The target was a HIT family hydrolase, diadenosine tetraphosphate hydrolase, from Bacteroidota.

Target sequence: MSIFTKIINGEIPSYKILEDEKHLAFLDVRPLKEGHVLCVPKKENDYIFDLTDSELSDLMIFSKKVALALKKSISCNRIGVAVVGLEVPHTHVHLVPIDEIADLNFEQKRPEFSQEAFQNTAEKIRQNFDKK

Starting nanobody, numbered sequentially along the chain: EVQLVESGGRLVRTGGSLRLSCAASGFTSRIIANGWFRQAPGKEREVVAFIWKSTGITWHADFVKGRFTISRDNAKNTVYLQMNSLKPEDTAVYYCAAQDPGSVFRGDLYWGQGTQVTVSS

Predicted starting complex, target first:
Amino acid sequence: MSIFTKIINGEIPSYKILEDEKHLAFLDVRPLKEGHVLCVPKKENDYIFDLTDSELSDLMIFSKKVALALKKSISCNRIGVAVVGLEVPHTHVHLVPIDEIADLNFEQKRPEFSQEAFQNTAEKIRQNFDKK
Amino acid sequence: EVQLVESGGRLVRTGGSLRLSCAASGFTSRIIANGWFRQAPGKEREVVAFIWKSTGITWHADFVKGRFTISRDNAKNTVYLQMNSLKPEDTAVYYCAAQDPGSVFRGDLYWGQGTQVTVSS
């Protein structure tokens, strides 16, 4: 049972951004940048390319919906997208607000954010699903 | 290994306040995150509040938001839950938890033995 399954089940809390029948999006608590979101399927599957075409498509469409809200919420050049999967054996799509390639460097020391800034970020993103 | 000992649970009246403490000992420098959970009779254990050590980020369940506050004293390796405006439905055994660094990817938790909080009308 992965940590993401525990988050889905509510055993470990998260700042949820969006949820549907098959997916959950939430803030990474060790973010690369403000607004770093993880999009996960609720079905625990290690390797993203073991998903069926339908499952993969649904995950990416879900991730796009989140990325659009995220782009409205955080000043950035674009939303970077990555799938790595070497740490947590549960498929997850990283959505990261970036201005340069180095912003999507998983080996960097992670920036610190105030508690208030982190909470405000989650609220901003949630609110932008209902805006143009 | 980390040992967690809760304290501060007692009987209080509705509208009252209480502070729970959770002292950690053992390999405490490696704790990633701390949490407070509660279990009322006949119900499943549920998360009340959580704090991530490295960022100081907190999370509070909606049913306690504005009333409860989790905090951590890193020098004392102690986690607190300040509970204000207590209601009878807050009656439960409250458990302290710590996320094991060896389980970053599984999210396994160490648990204390619990402390009883009872809120009377």

All structures and binding effects here were computed, and none was measured in an experiment.

The first variant carried three edits in the binder's CDR3: V104T, F105G and D108E. V104 had grazed target I3, F105 had lain against target E87 and shared a backbone-to-backbone hydrogen bond with I3, and D108 had formed a salt bridge with target K6. Predicted affinity was about the same, so the starting design remained the incumbent, the best so far. The hydrogen bond and salt bridge were gone, while T104 and G105 only brushed the target around E87 and P89. The contacts did not explain why those losses cost so little.

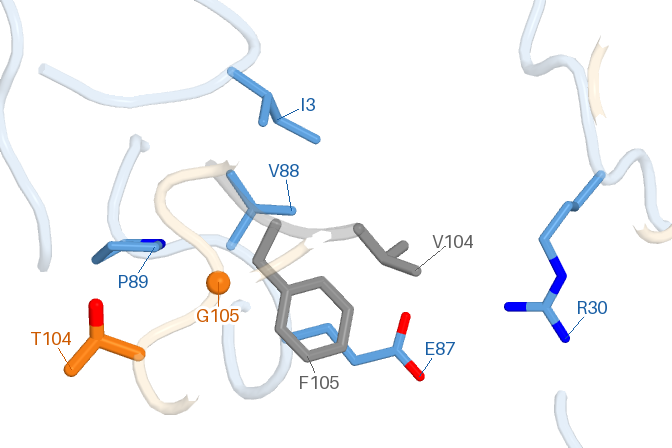
Binder edits F105G and V104T near target I3, E87, V88 and P89, with old side chains gray, new ones orange and target residues blue. The close-ups each come from a single predicted structure, whose polar contacts are dashed; the text follows the consensus of the predictions, so the two can differ.

Next came G107K, at a CDR3 glycine in faint contact with target I3, K6 and I12. This edit was predicted to weaken binding greatly, and the variant could not be placed reliably on the target. Glycine has no side chain and allows unusual backbone angles, so lysine may have lacked room or distorted the loop.

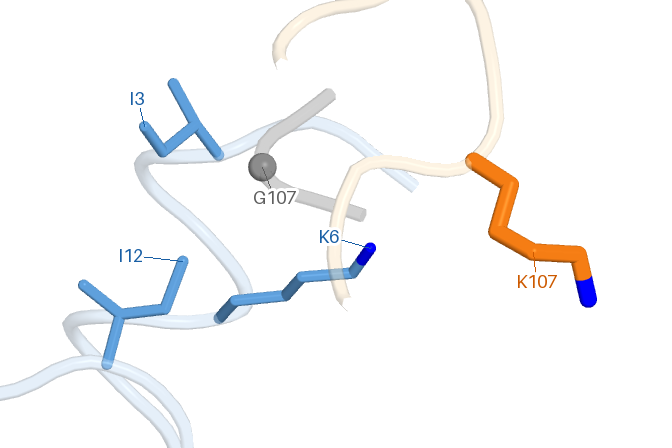
G107K laid onto the incumbent's pose, beside target I3, K6 and I12.

In CDR2, T58Y replaced a threonine that hydrogen bonded through its backbone to target Y15, and both touched and hydrogen bonded to target Q115. Predicted affinity was higher, and this variant became the incumbent. Y58 kept the bond to Y15 and still rested against Q115, which now hydrogen bonded to its backbone. The broad ring probably offered this helix residue a better packing surface than threonine had.

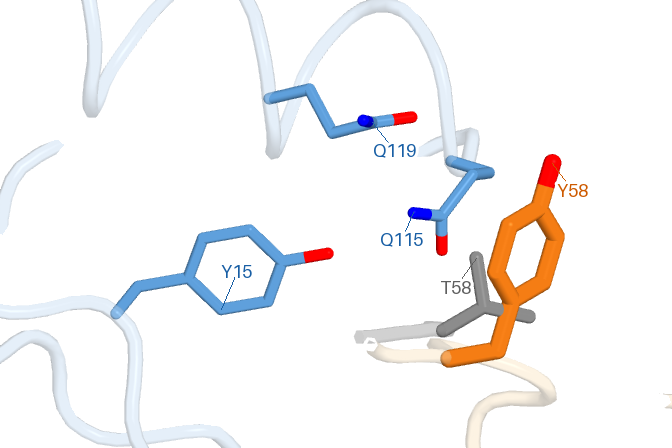
T58Y with target Y15, Q115 and Q119.

On that background, G107F put an aromatic ring where the CDR3 glycine had skimmed target I3, K6 and I12. Predicted affinity was far lower, and no dependable binding pose emerged. Even with two isoleucines nearby, a hydrophobic side chain did as poorly as a charged one, suggesting a problem of size or backbone shape.

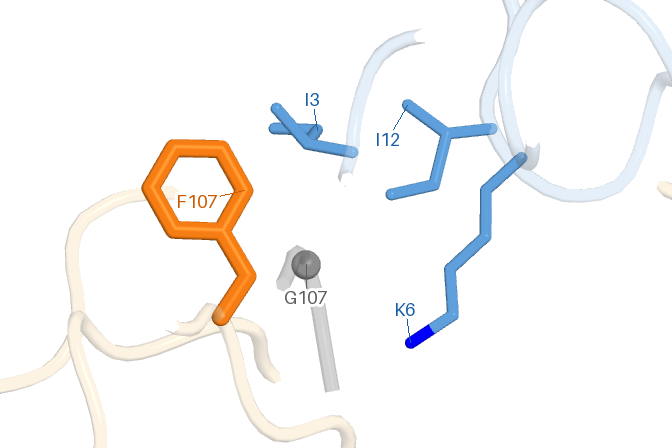
G107F superimposed on the incumbent's pose, with target I3, K6 and I12.

Its CDR3 neighbor, whose backbone hydrogen bonded to target K6, received the edit R106V. This was predicted to weaken binding sharply, leaving the binder's placement uncertain. A backbone contact alone did not explain a need for arginine, although valine, which branches close to the main chain, may have shifted the loop's shape.

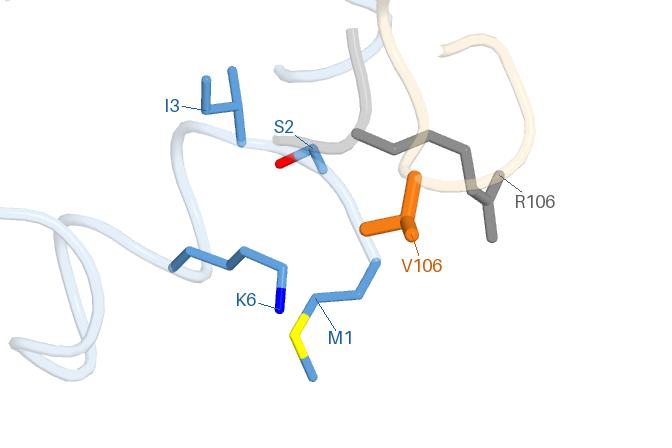
R106V near target M1, S2, I3 and K6.

F105G then appeared alone, removing a CDR3 ring that lay against target E87 and V88, at a residue whose backbone bonded to that of target I3. The edit was predicted to strengthen binding, and G105 joined Y58 in the incumbent. Glycine gave up the packing but, unlike in the first variant, kept the hydrogen bond. Its flexibility may have let this version of the loop settle more comfortably, though no new contact accounted for the gain.

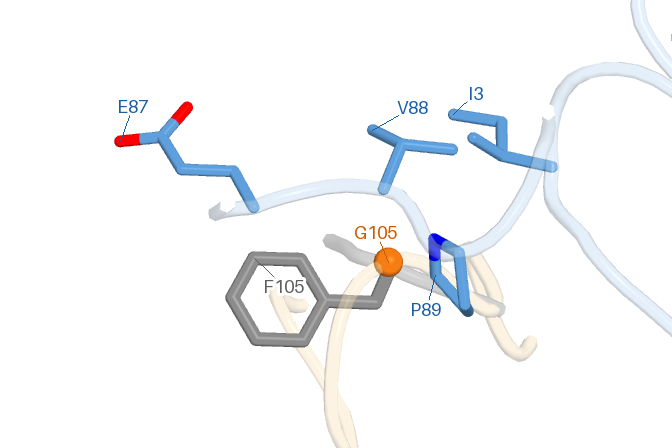
F105G with target I3, E87, V88 and P89.

Back in CDR2, W59M replaced a tryptophan seated on target P13 and Y15. Predicted affinity fell far below the incumbent's. Methionine still reached both residues, as well as target S14, but over in CDR3 the hydrogen bonds from G105 to target I3 and from R106 to target K6 disappeared. The rigid, flat indole may have held the whole binder at an angle that a flexible chain could not maintain.

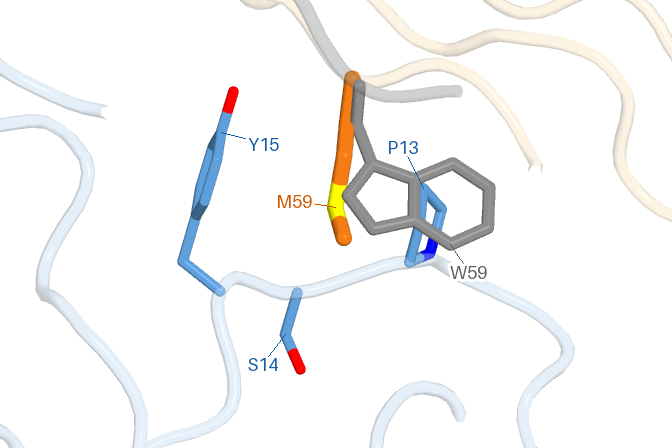
W59M against target P13, S14 and Y15.

Y58T returned threonine to CDR2, where tyrosine had leaned on target Q115 and hydrogen bonded through its backbone to target Y15 and Q115. The reversal was predicted to weaken binding substantially, so Y58 stayed. Threonine resumed its original contacts, including a hydrogen bond to Q115, but its backbone bonded only to Y15. With the comparison now made in both directions, tyrosine's fit against Q115 seemed the likely advantage.

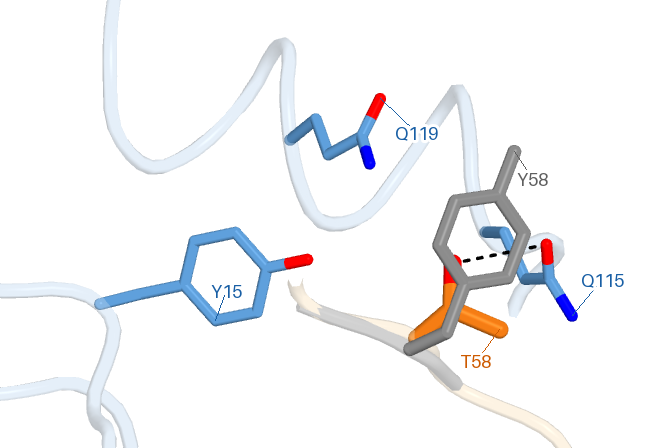
Y58T beside target Y15, Q115 and Q119.

Another CDR2 edit, F50I, changed a phenylalanine that covered target I12 and P13. Predicted affinity was much lower, and the variant had no well-defined position on the target. Isoleucine is also hydrophobic, so this patch probably depended on the reach and flat face of the ring, a shape that suits packing against proline.

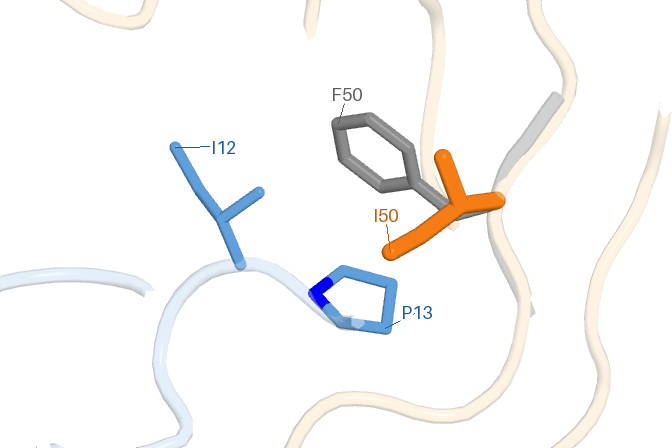
F50I laid onto the incumbent's pose, with target I12 and P13.

The next variant combined G56T and W59K in CDR2 with D108Y in CDR3. G56 had just reached target Q115, W59 had rested on target P13 and Y15, and D108 had paired with the charge of target K6. Together the edits were predicted to weaken binding severely, and no trustworthy complex resulted. Losing the indole was a plausible cause, given W59M, but either other edit could have contributed.

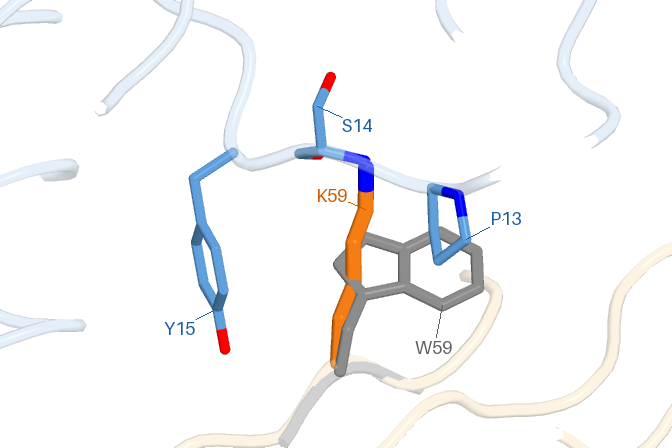
W59K overlaid on the incumbent's pose, near target P13, S14 and Y15.

F50A and I57T in CDR2 came with R106K in CDR3. F50 had contacted target I12 and P13, I57 had nestled against target F118, and the R106 backbone had bonded to target K6. Predicted affinity was far lower, with the binding geometry unresolved. Lysine preserved the positive charge, while both CDR2 edits removed nonpolar surface. That loss may have mattered, although no edit was isolated.

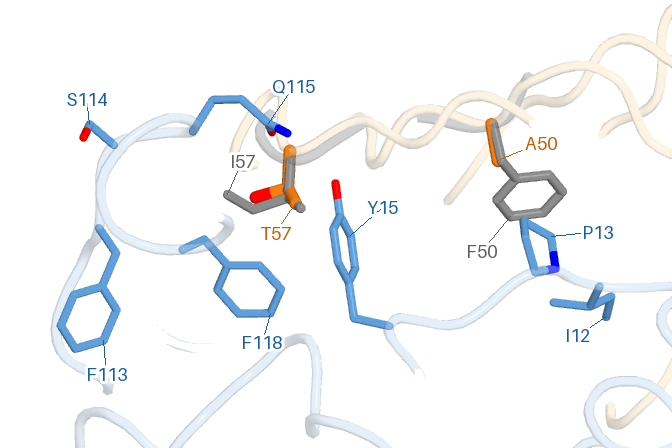
I57T and F50A on the incumbent's pose, with target I12, P13, Y15 and F118.

Another variant joined W59Q in CDR2 to R106N and G107D in CDR3. The tryptophan had lain across target P13 and Y15, and in this incumbent the backbones of both R106 and G107 hydrogen bonded to target K6. The combination was predicted to weaken binding greatly, and its contacts could not be read with confidence. It may have disturbed the aromatic packing and the CDR3 shape at once, outweighing any attraction between aspartate and K6.

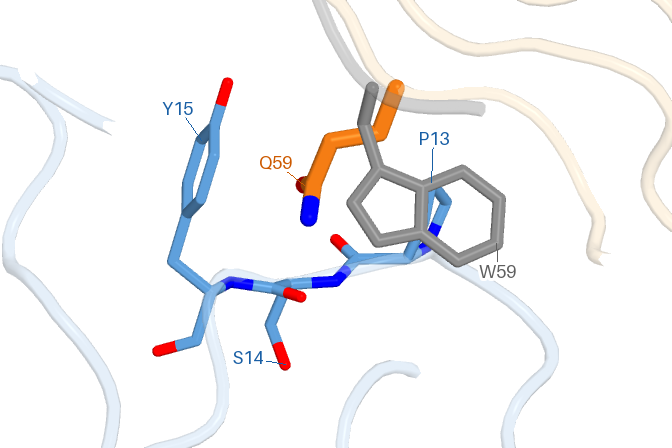
W59Q with target P13, S14 and Y15.

Then F50A and Y58F in CDR2 accompanied D108E in CDR3. On the target, F50 had covered I12 and P13, Y58 had engaged Y15 and Q115, and D108 had made the salt bridge to K6. Predicted affinity dropped steeply, and no reliable pose was found. Removing the F50 ring was the most drastic change and the likeliest cause, so this variant said little about whether the Y58 hydroxyl mattered.

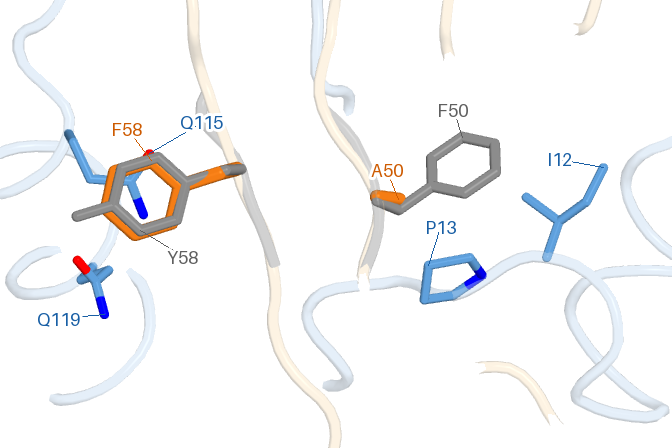
Y58F and F50A on the incumbent's pose, beside target I12, P13, Q115 and Q119.

R30S in the binder's CDR1 arrived with P101R and G105F in CDR3. Neither binder R30 nor P101 had touched the target consistently, while G105 had shared a backbone hydrogen bond with target I3. Predicted affinity was higher, and all three edits passed into the incumbent. S30 and R101 made no lasting contact, and F105 traded the hydrogen bond for packing against target P89. Elsewhere, binder T55 gained a hydrogen bond to the backbone of target V29 and binder L109 met target I12, while W52 lost contact with target P13 and R106 lost its bond to target K6. Since glycine had earlier beaten phenylalanine at 105, the ring's value may have depended on a loop reshaped by the other edits, but none could be credited alone.

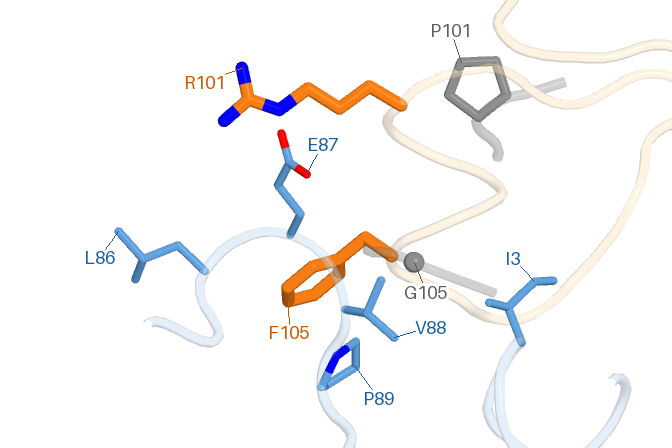
G105F and P101R with target I3, L86, E87, V88 and P89.

From there, I57V in CDR2 was combined with G107L and L109E in CDR3. I57 had touched target F118, the G107 backbone had bonded to target K6, and L109 had rested against target I12. These edits were predicted to weaken binding markedly, leaving no convincing placement. Replacing G107 had been costly before, though a shorter side chain by F118 or a charge beside nonpolar I12 could also have hurt.

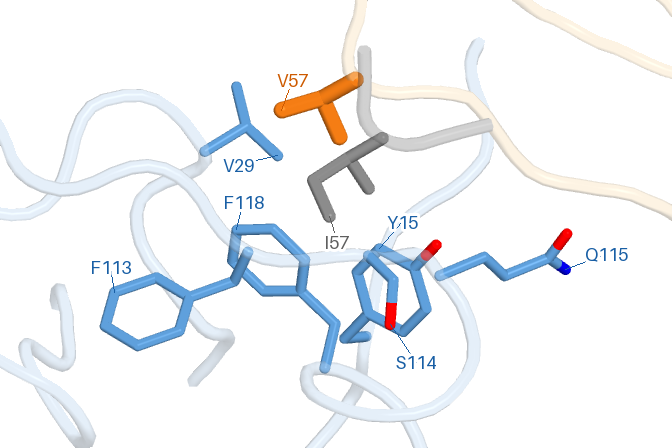
I57V near target Y15, V29, F113 and F118.

W52V and T55M in CDR2 came with Q99V in CDR3. W52 had lain against target V29, T55 had hydrogen bonded to that residue's backbone, and Q99 had lightly contacted target I3 and I12. Predicted affinity was much lower, and the arrangement of the complex was uncertain. Valine lacks tryptophan's reach and methionine lacks threonine's hydroxyl, so the hold on V29 may have suffered, though the edits' effects were inseparable.

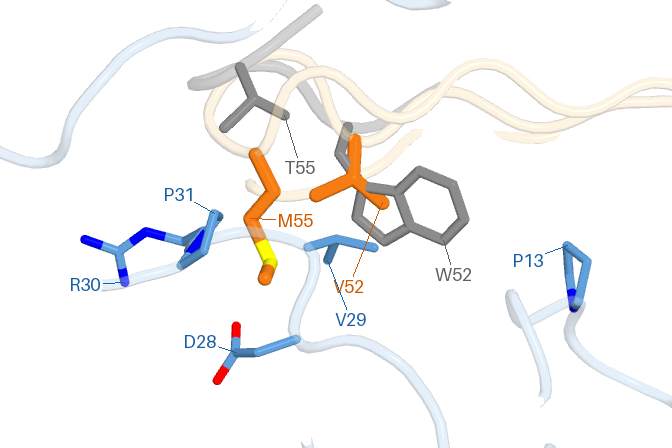
T55M and W52V on the incumbent's pose, with target P13, D28, V29, R30 and P31.

F50I was tried again on the newer incumbent, where the CDR2 ring still covered target I12 and P13. Once more it was predicted to weaken binding greatly, with no credible pose. The apparent need for the ring had survived the changes in CDR1 and CDR3.

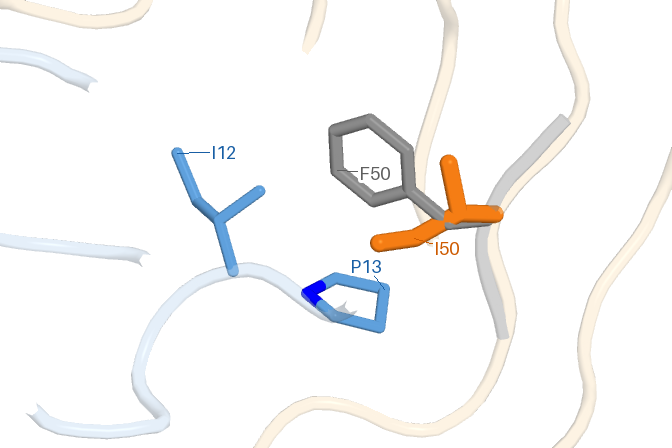
F50I superimposed on the incumbent's pose, against target I12 and P13.

The best design overall was the incumbent produced by R30S, P101R and G105F. Because position 105 had returned to phenylalanine, it differed from the start only by R30S, T58Y and P101R. Its predicted affinity was far higher than the starting design's, and its interface was modeled with confidence.

Final sequence: EVQLVESGGRLVRTGGSLRLSCAASGFTSSIIANGWFRQAPGKEREVVAFIWKSTGIYWHADFVKGRFTISRDNAKNTVYLQMNSLKPEDTAVYYCAAQDRGSVFRGDLYWGQGTQVTVSS

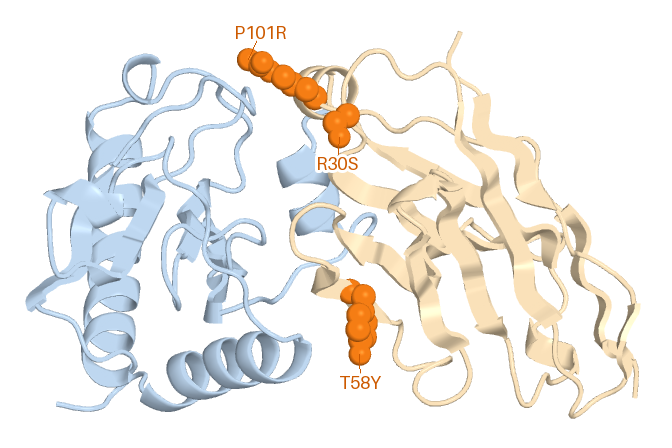
The whole final complex, with the target pale blue, the binder pale orange and side chains that differ from the start as orange spheres.

Taken together, the predictions favored an aromatic CDR2: phenylalanine at 50 over target I12 and P13, tryptophan at 59 on target P13 and Y15, and tyrosine at 58 against target Q115. Single edits supported each choice. Around them, the binder's hydrophobic V47 in the framework, W52, I57 and L109 met target P13, V29, F118 and I12, respectively, and the T55 hydroxyl bonded to the V29 backbone, although none of these positions was tested alone.

In CDR3, the predictions favored glycine at 107, with its backbone bonded to target K6, and arginine over valine at 106. Position 105 depended on context, and the D108 salt bridge was not among the final contacts. The changes to avoid, by these predictions, were adding bulk at 107 and trading the rings at 50, 58 or 59 for smaller or more flexible side chains, even hydrophobic ones.